# An antibody Fv against a bacterial thioredoxin-like protein

A lysine sits at the end of a helix in our target, a bacterial thioredoxin-like fold domain-containing protein. It offers a binder both a positive charge and a long hydrocarbon stem, and a histidine begins the loop just beyond it. All structures and binding effects described here are computed, and none has been measured.

Target sequence: MKNNKIQNPKSKIQNSPSDGGDACHVMEEGEILNPHLTELPLHEAILYGDRVLTAKFSKRLSCAIKHLPIRLRFRYEHSTEAAIEAGIAKDPTLVLDGEIFLEGLVPAEEITEKFERWLAREDPKSS

Starting Fv: VH: EVQLVQSGAEVKKPGESLKISCKGSGYTFILASIGWVRQMPGKGLEWMGIILLLVSVARYSPSFQGQVTISADKSITTAYLQWSSLKASDTAMYYCARIGGSESGDNLHWGQGTLVTVSS VL: DIVMTQTPLSSPVTLGQPASISCRSSQSLVDFYGDNELYWLQQRPGQPPRLLIYEASNRASGVPDRFSGSGAGTDFTLKISRVEAEDVGVYYCMQLVEDPFTFGGGTKVEIK

Binder residues carry VH or VL, and all others belong to the target. Numbering runs sequentially along each chain, with no antibody scheme. The starting Fv, initially the running best, cannot be placed reliably on the target.

## The heavy chain loops and CDR-L1

The first design makes VH Glu103Ser in CDR-H3, where the glutamate has no contacts we can trust. The substitution is predicted to be helpful and enters the running best. The Fv now takes a defined position, with the serine against Thr112. Glu116 lies one turn along the same helix, so removing a negative charge may relieve repulsion, though smaller size could matter too.

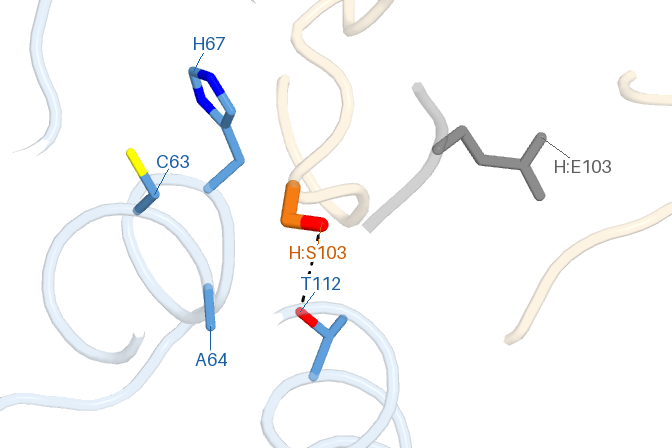
VH Glu103Ser near Cys63, Ala64, His67 and Thr112, with the old binder laid onto the new pose, the old side chain gray, the new one orange and target residues blue. Each close-up shows one of several predicted models, with close polar atoms joined by dashes; the description keeps to bonds found in a majority of the models.

In CDR-H1, VH Leu31Phe replaces a leucine nestled against Pro69, Glu116 and Leu119. Predicted affinity falls steeply, and the leucine stays. The model can no longer settle on a binding mode, which suggests that this patch has no room for a rigid aromatic ring.

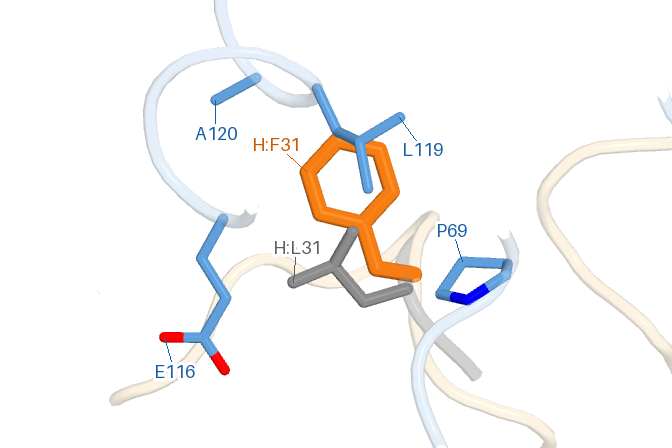
VH Leu31Phe with Pro69, Glu116, Leu119 and Ala120.

Next comes VH Asn107Pro/VL Tyr33Ser. The asparagine, in CDR-H3, touches and hydrogen-bonds to His67. The tyrosine, in CDR-L1, lies against His25, Asn34, Ser62 and Lys66 and hydrogen-bonds to Asn34. The pair gives a predicted gain, and both are carried forward. The proline still rests on His67, while the serine touches only Lys66. As the Fv shifts, VH Ser102 finds a hydrogen bond to Glu116, and VL Phe32 trades Glu31 for Asn34 and bonds to His25 through its backbone. Better seating may explain the gain, but this design alone cannot divide the credit.

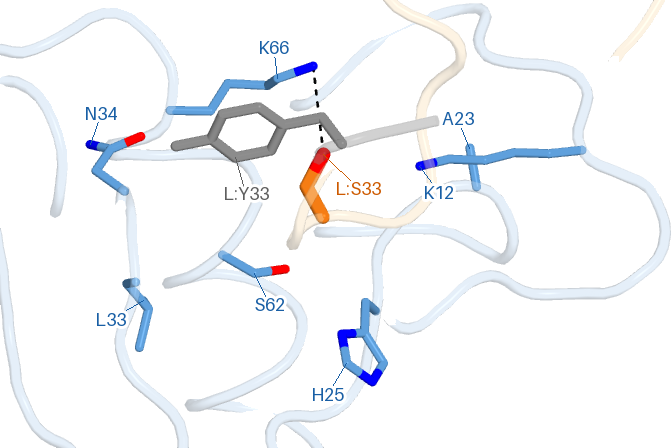
VL Tyr33Ser with His25, Asn34, Ser62 and Lys66.

## CDR-L1 and CDR-H2

VL Val30Leu enlarges a CDR-L1 residue that has no persistent contact with the target. It is predicted to diminish binding and is dropped. The leucine finds no partner either, but the Fv moves, and VL Phe32 loses its backbone bond to His25 and its contact with Lys66. The effect is probably indirect, through the shape of the loop.

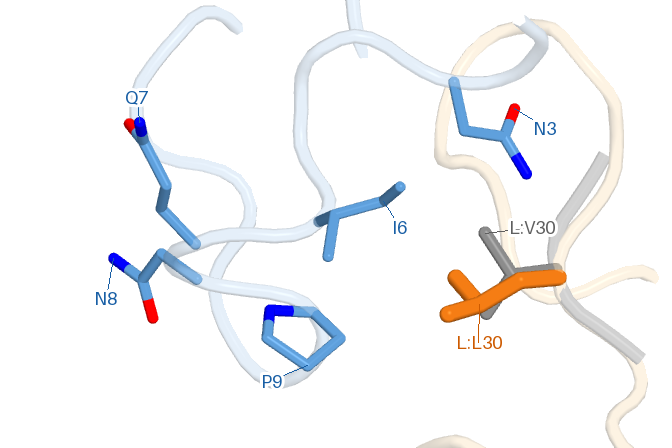
VL Val30Leu with Ile6, Gln7, Asn8 and Pro9.

In CDR-H2, VH Leu52Asn changes a leucine that only grazes Leu37 and Glu39. The result is a large predicted loss, so the running best stands. No dependable pose remains. Such light contacts hardly explain this, though the leucine may support its own loop in a way a polar amide cannot.

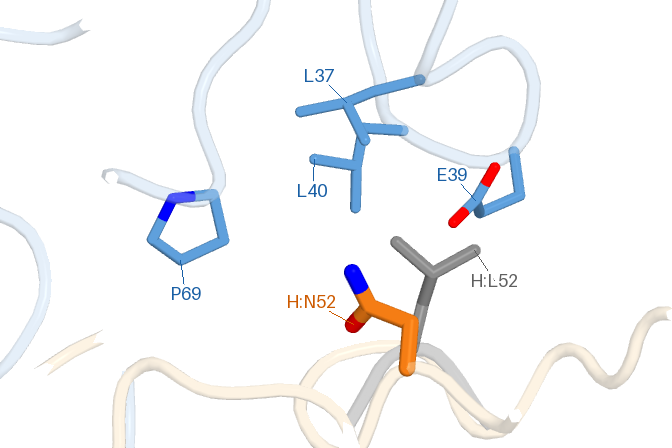
VH Leu52Asn with Leu37, Glu39, Leu40 and Pro69.

Back in CDR-L1, VL Asp31Met replaces an aspartate that forms a salt bridge with Lys66. This design is expected to be a weaker binder and is set aside. The methionine merely brushes His36. In the shifted pose VH Ile30 reaches Ala120, but VH Ser102 loses its bond to Glu116, and VL Phe32 lets go of His25 and Leu33. The charge pair seems to help hold the Fv in register.

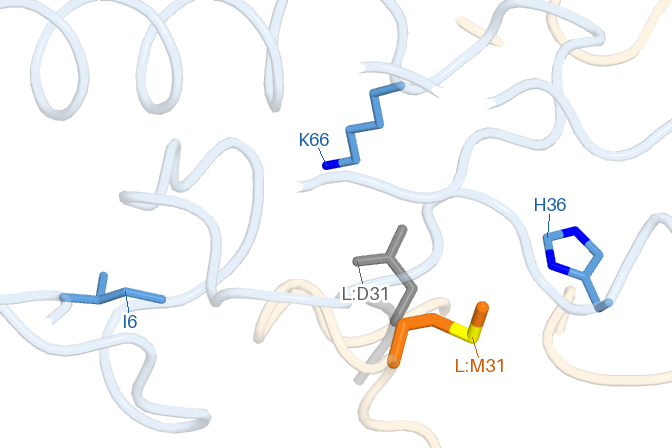
VL Asp31Met with Ile6, His36 and Lys66.

VL Ser33Tyr restores the original tyrosine in place of the serine touching Lys66, leaving VH Pro107 as it is. Predicted affinity falls, and the serine is retained. The ring regains its hydrogen bond to Asn34 and also meets His25, Leu33 and Lys66. Its neighbor VL Phe32, however, returns to Glu31, giving up Asn34, Lys66 and the backbone bond to His25. This isolates the serine as useful in its own right, probably because a small residue lets the phenylalanine seat well.

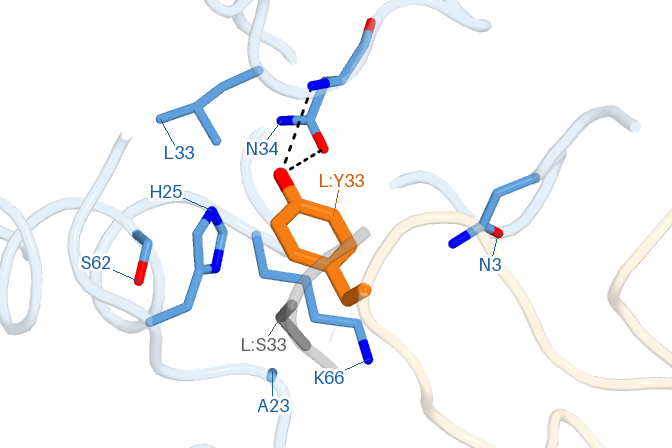
VL Ser33Tyr with His25, Leu33, Asn34 and Lys66.

VH Leu52Ile revisits the leucine at the fringe of Leu37 and Glu39. It is predicted to be harmless, with no clear advantage, so the running best keeps leucine. The isoleucine leans on Glu39. Taken with the asparagine design, this suggests that hydrophobic character matters more here than exact branching.

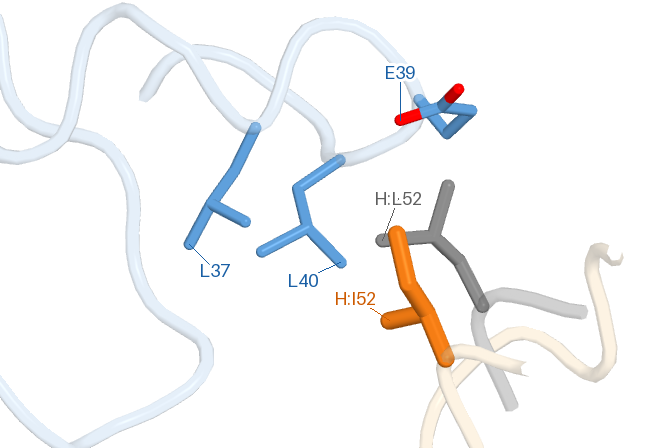
VH Leu52Ile with Leu37, Glu39 and Leu40.

## Around Lys66 and His67

VL Asp35Leu replaces another CDR-L1 aspartate, which lies along Lys66 and pairs with its charge. The substitution is predicted to boost binding greatly and joins the running best. The leucine keeps the Lys66 contact and adds Ala23 and Cys24. The pose adjusts, bringing VL Ser33 against Cys24 and giving VH Ser103 a hydrogen bond to Thr112. With VL Asp31 already answering the lysine's charge, another carboxylate may cost more to desolvate than it returns, whereas leucine can cover the hydrocarbon stem.

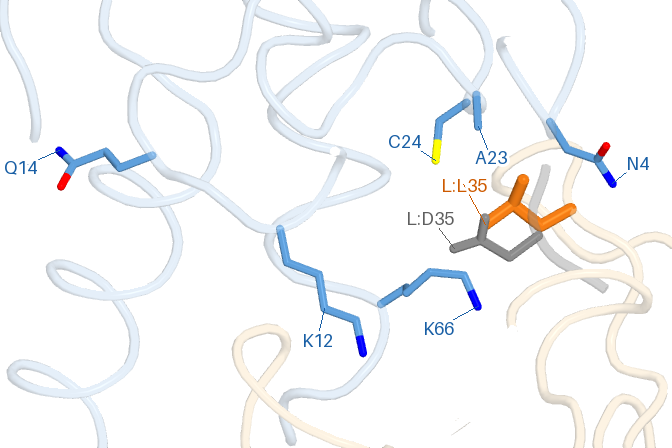
VL Asp35Leu with Ala23, Cys24 and Lys66.

VL Tyr39Ser/Asn58Asp combines changes to a CDR-L1 tyrosine that skims His67 and a CDR-L2 asparagine with no lasting target contact. Together they are predicted to be very harmful, and neither is kept. The Fv can no longer be placed with confidence. Losing the ring might undermine the loops, or the new charge might be unfavorable, but the contacts do not say which.

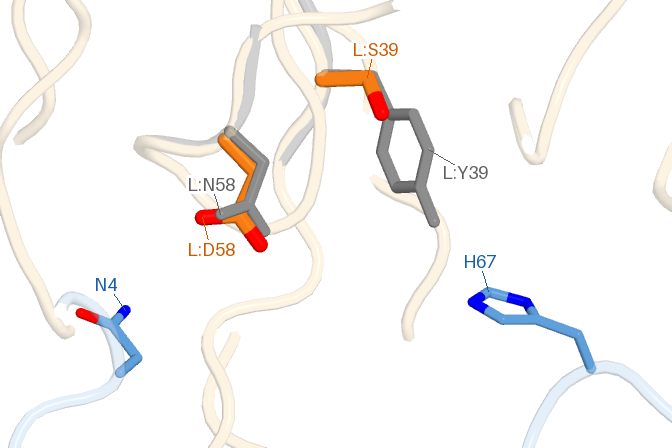
VL Tyr39Ser/Asn58Asp laid onto the earlier design's pose, with Asn4 and His67.

VH Gly101Leu adds a side chain where CDR-H3 makes a main-chain hydrogen bond to the backbone of His67. This is a predicted loss, and glycine remains. The leucine touches His67 and Leu68, but the backbone bond disappears, as does the bond from VH Ser103 to Thr112. Glycine probably allows a close approach that the added bulk prevents.

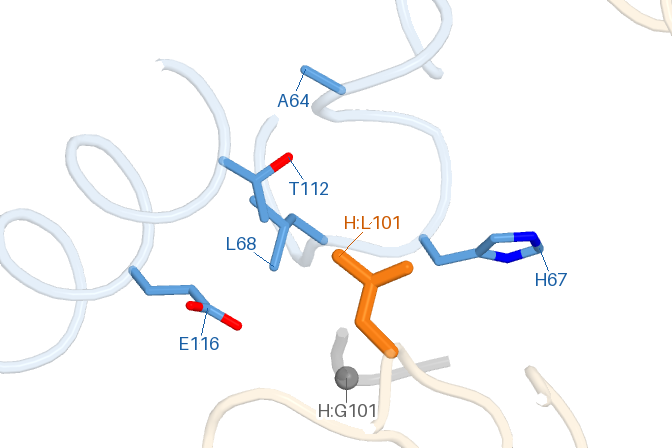
VH Gly101Leu with His67, Leu68 and Thr112, the old binder laid onto the new pose.

VL Phe32Leu exchanges the CDR-L1 ring that spans Leu33, Asn34, Pro35, Ser62 and Lys66. The design is expected to be a much weaker binder and is discarded. Leucine reaches only Pro35, and as the pose changes, VL Ser33 loses Cys24, Lys66 and a backbone-to-backbone bond with His25. The broad ring appears to bridge the target's loop and helix in a way leucine cannot.

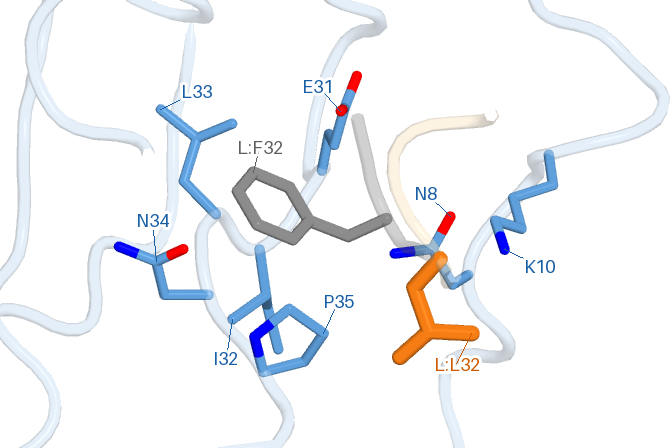
VL Phe32Leu with Leu33, Asn34 and Pro35.

## The Pro69 patch and the Lys66 site

In CDR-H2, VH Leu54Tyr replaces a leucine whose only partner is Pro69. Predicted affinity rises, making this the running best. The tyrosine keeps Pro69, extends to Leu40 and Leu119, and hydrogen-bonds to Glu122 and the backbone of Leu119. Elsewhere, VL Leu35 moves from Cys24 to Cys63, VL Ser33 also leaves Cys24, and VH Ser103 loses its bond to Thr112. A ring that covers the hydrophobic patch and sets its hydroxyl at the polar rim seems to outweigh those losses.

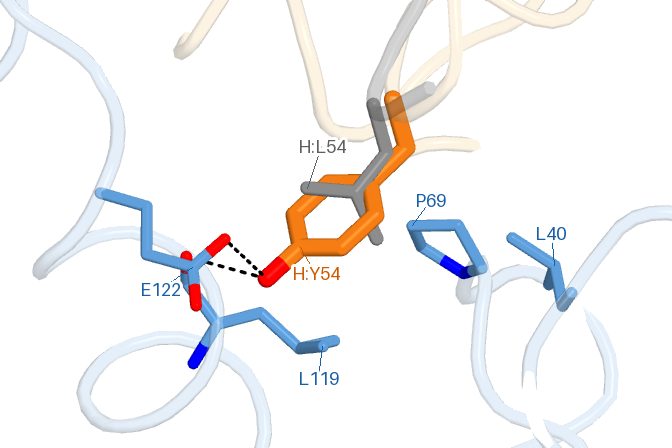
VH Leu54Tyr with Leu40, Pro69, Leu119 and Glu122.

VL Asp31Ile puts a branched hydrophobic residue in place of the aspartate paired with Lys66. It is predicted to diminish binding sharply and is not adopted. The isoleucine holds no stable contact. The displaced Fv brings VH Ser103 against Ala64, but VH Arg59 loses its bond to the His36 backbone, VL Phe32 leaves Ser62, and VL Ser33 loses its backbone bond to His25. As with methionine, losing the salt bridge appears to disturb both chains.

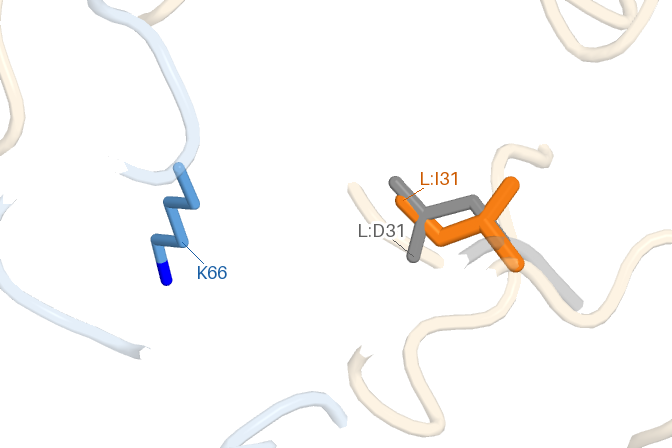
VL Asp31Ile with Lys66.

VL Leu35Asp returns the original aspartate to a position where leucine contacts Ala23, Cys63 and Lys66. The predicted loss is large, so leucine stays. The aspartate recovers its salt bridge with Lys66 and bonds to the backbone of Ala23, yet it misses Cys63, and the shifted pose pulls VH Pro107 off His67 and VL Ser33 off Lys66. Attractive polar contacts apparently do not make up for nonpolar packing here.

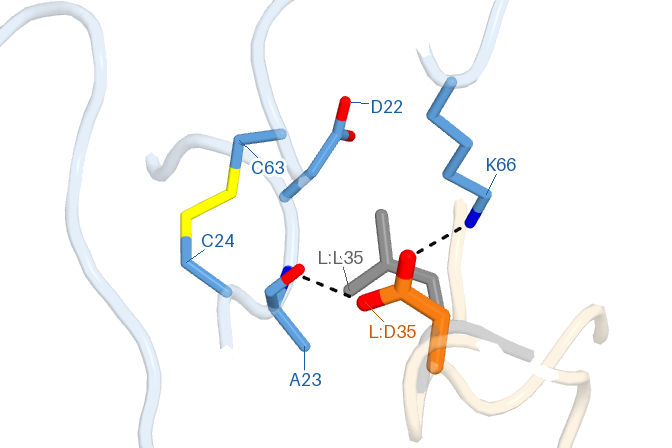
VL Leu35Asp with Ala23, Cys24, Cys63 and Lys66.

## The whole interface

The best design overall carries VH Leu54Tyr/Glu103Ser/Asn107Pro and VL Tyr33Ser/Asp35Leu. It has a confidently modelled interface and is expected to be a far stronger binder than the starting Fv.

Final Fv: VH: EVQLVQSGAEVKKPGESLKISCKGSGYTFILASIGWVRQMPGKGLEWMGIILLYVSVARYSPSFQGQVTISADKSITTAYLQWSSLKASDTAMYYCARIGGSSSGDPLHWGQGTLVTVSS VL: DIVMTQTPLSSPVTLGQPASISCRSSQSLVDFSGLNELYWLQQRPGQPPRLLIYEASNRASGVPDRFSGSGAGTDFTLKISRVEAEDVGVYYCMQLVEDPFTFGGGTKVEIK

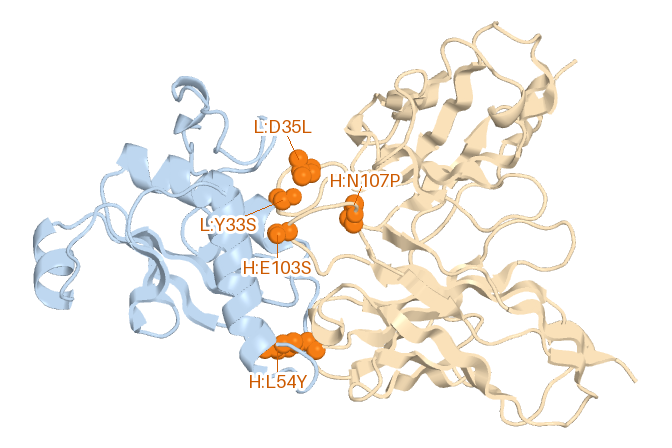
The final complex, with the target pale blue, the binder pale orange and the side chains that differ from the start as orange spheres.

The predictions favor a binder that meets both parts of Lys66. VL Asp31, VL Glu37 and VL Glu55 pair with its charge, although only the first was varied. Its stem is best covered by an aromatic ring at VL 32, a small residue at VL 33 and leucine at VL 35.

In the heavy chain, they favor glycine at VH 101 against the His67 backbone and a small neutral residue at VH 103 beside Thr112 and Glu116. VH Pro107 rests on His67, but its own contribution was never isolated. The Pro69 and Leu119 patch suits leucine at VH 31 and tyrosine at VH 54, with leucine or isoleucine nearby at VH 52.

The predictions argue against added bulk at VH 31, VH 101, VL 30 and VL 33, and against asparagine at VH 52, leucine at VL 32 or the VL Tyr39Ser/Asn58Asp pair. Around Lys66, they favor choosing charge by position: keep the acid at VL 31, and avoid one at VL 35.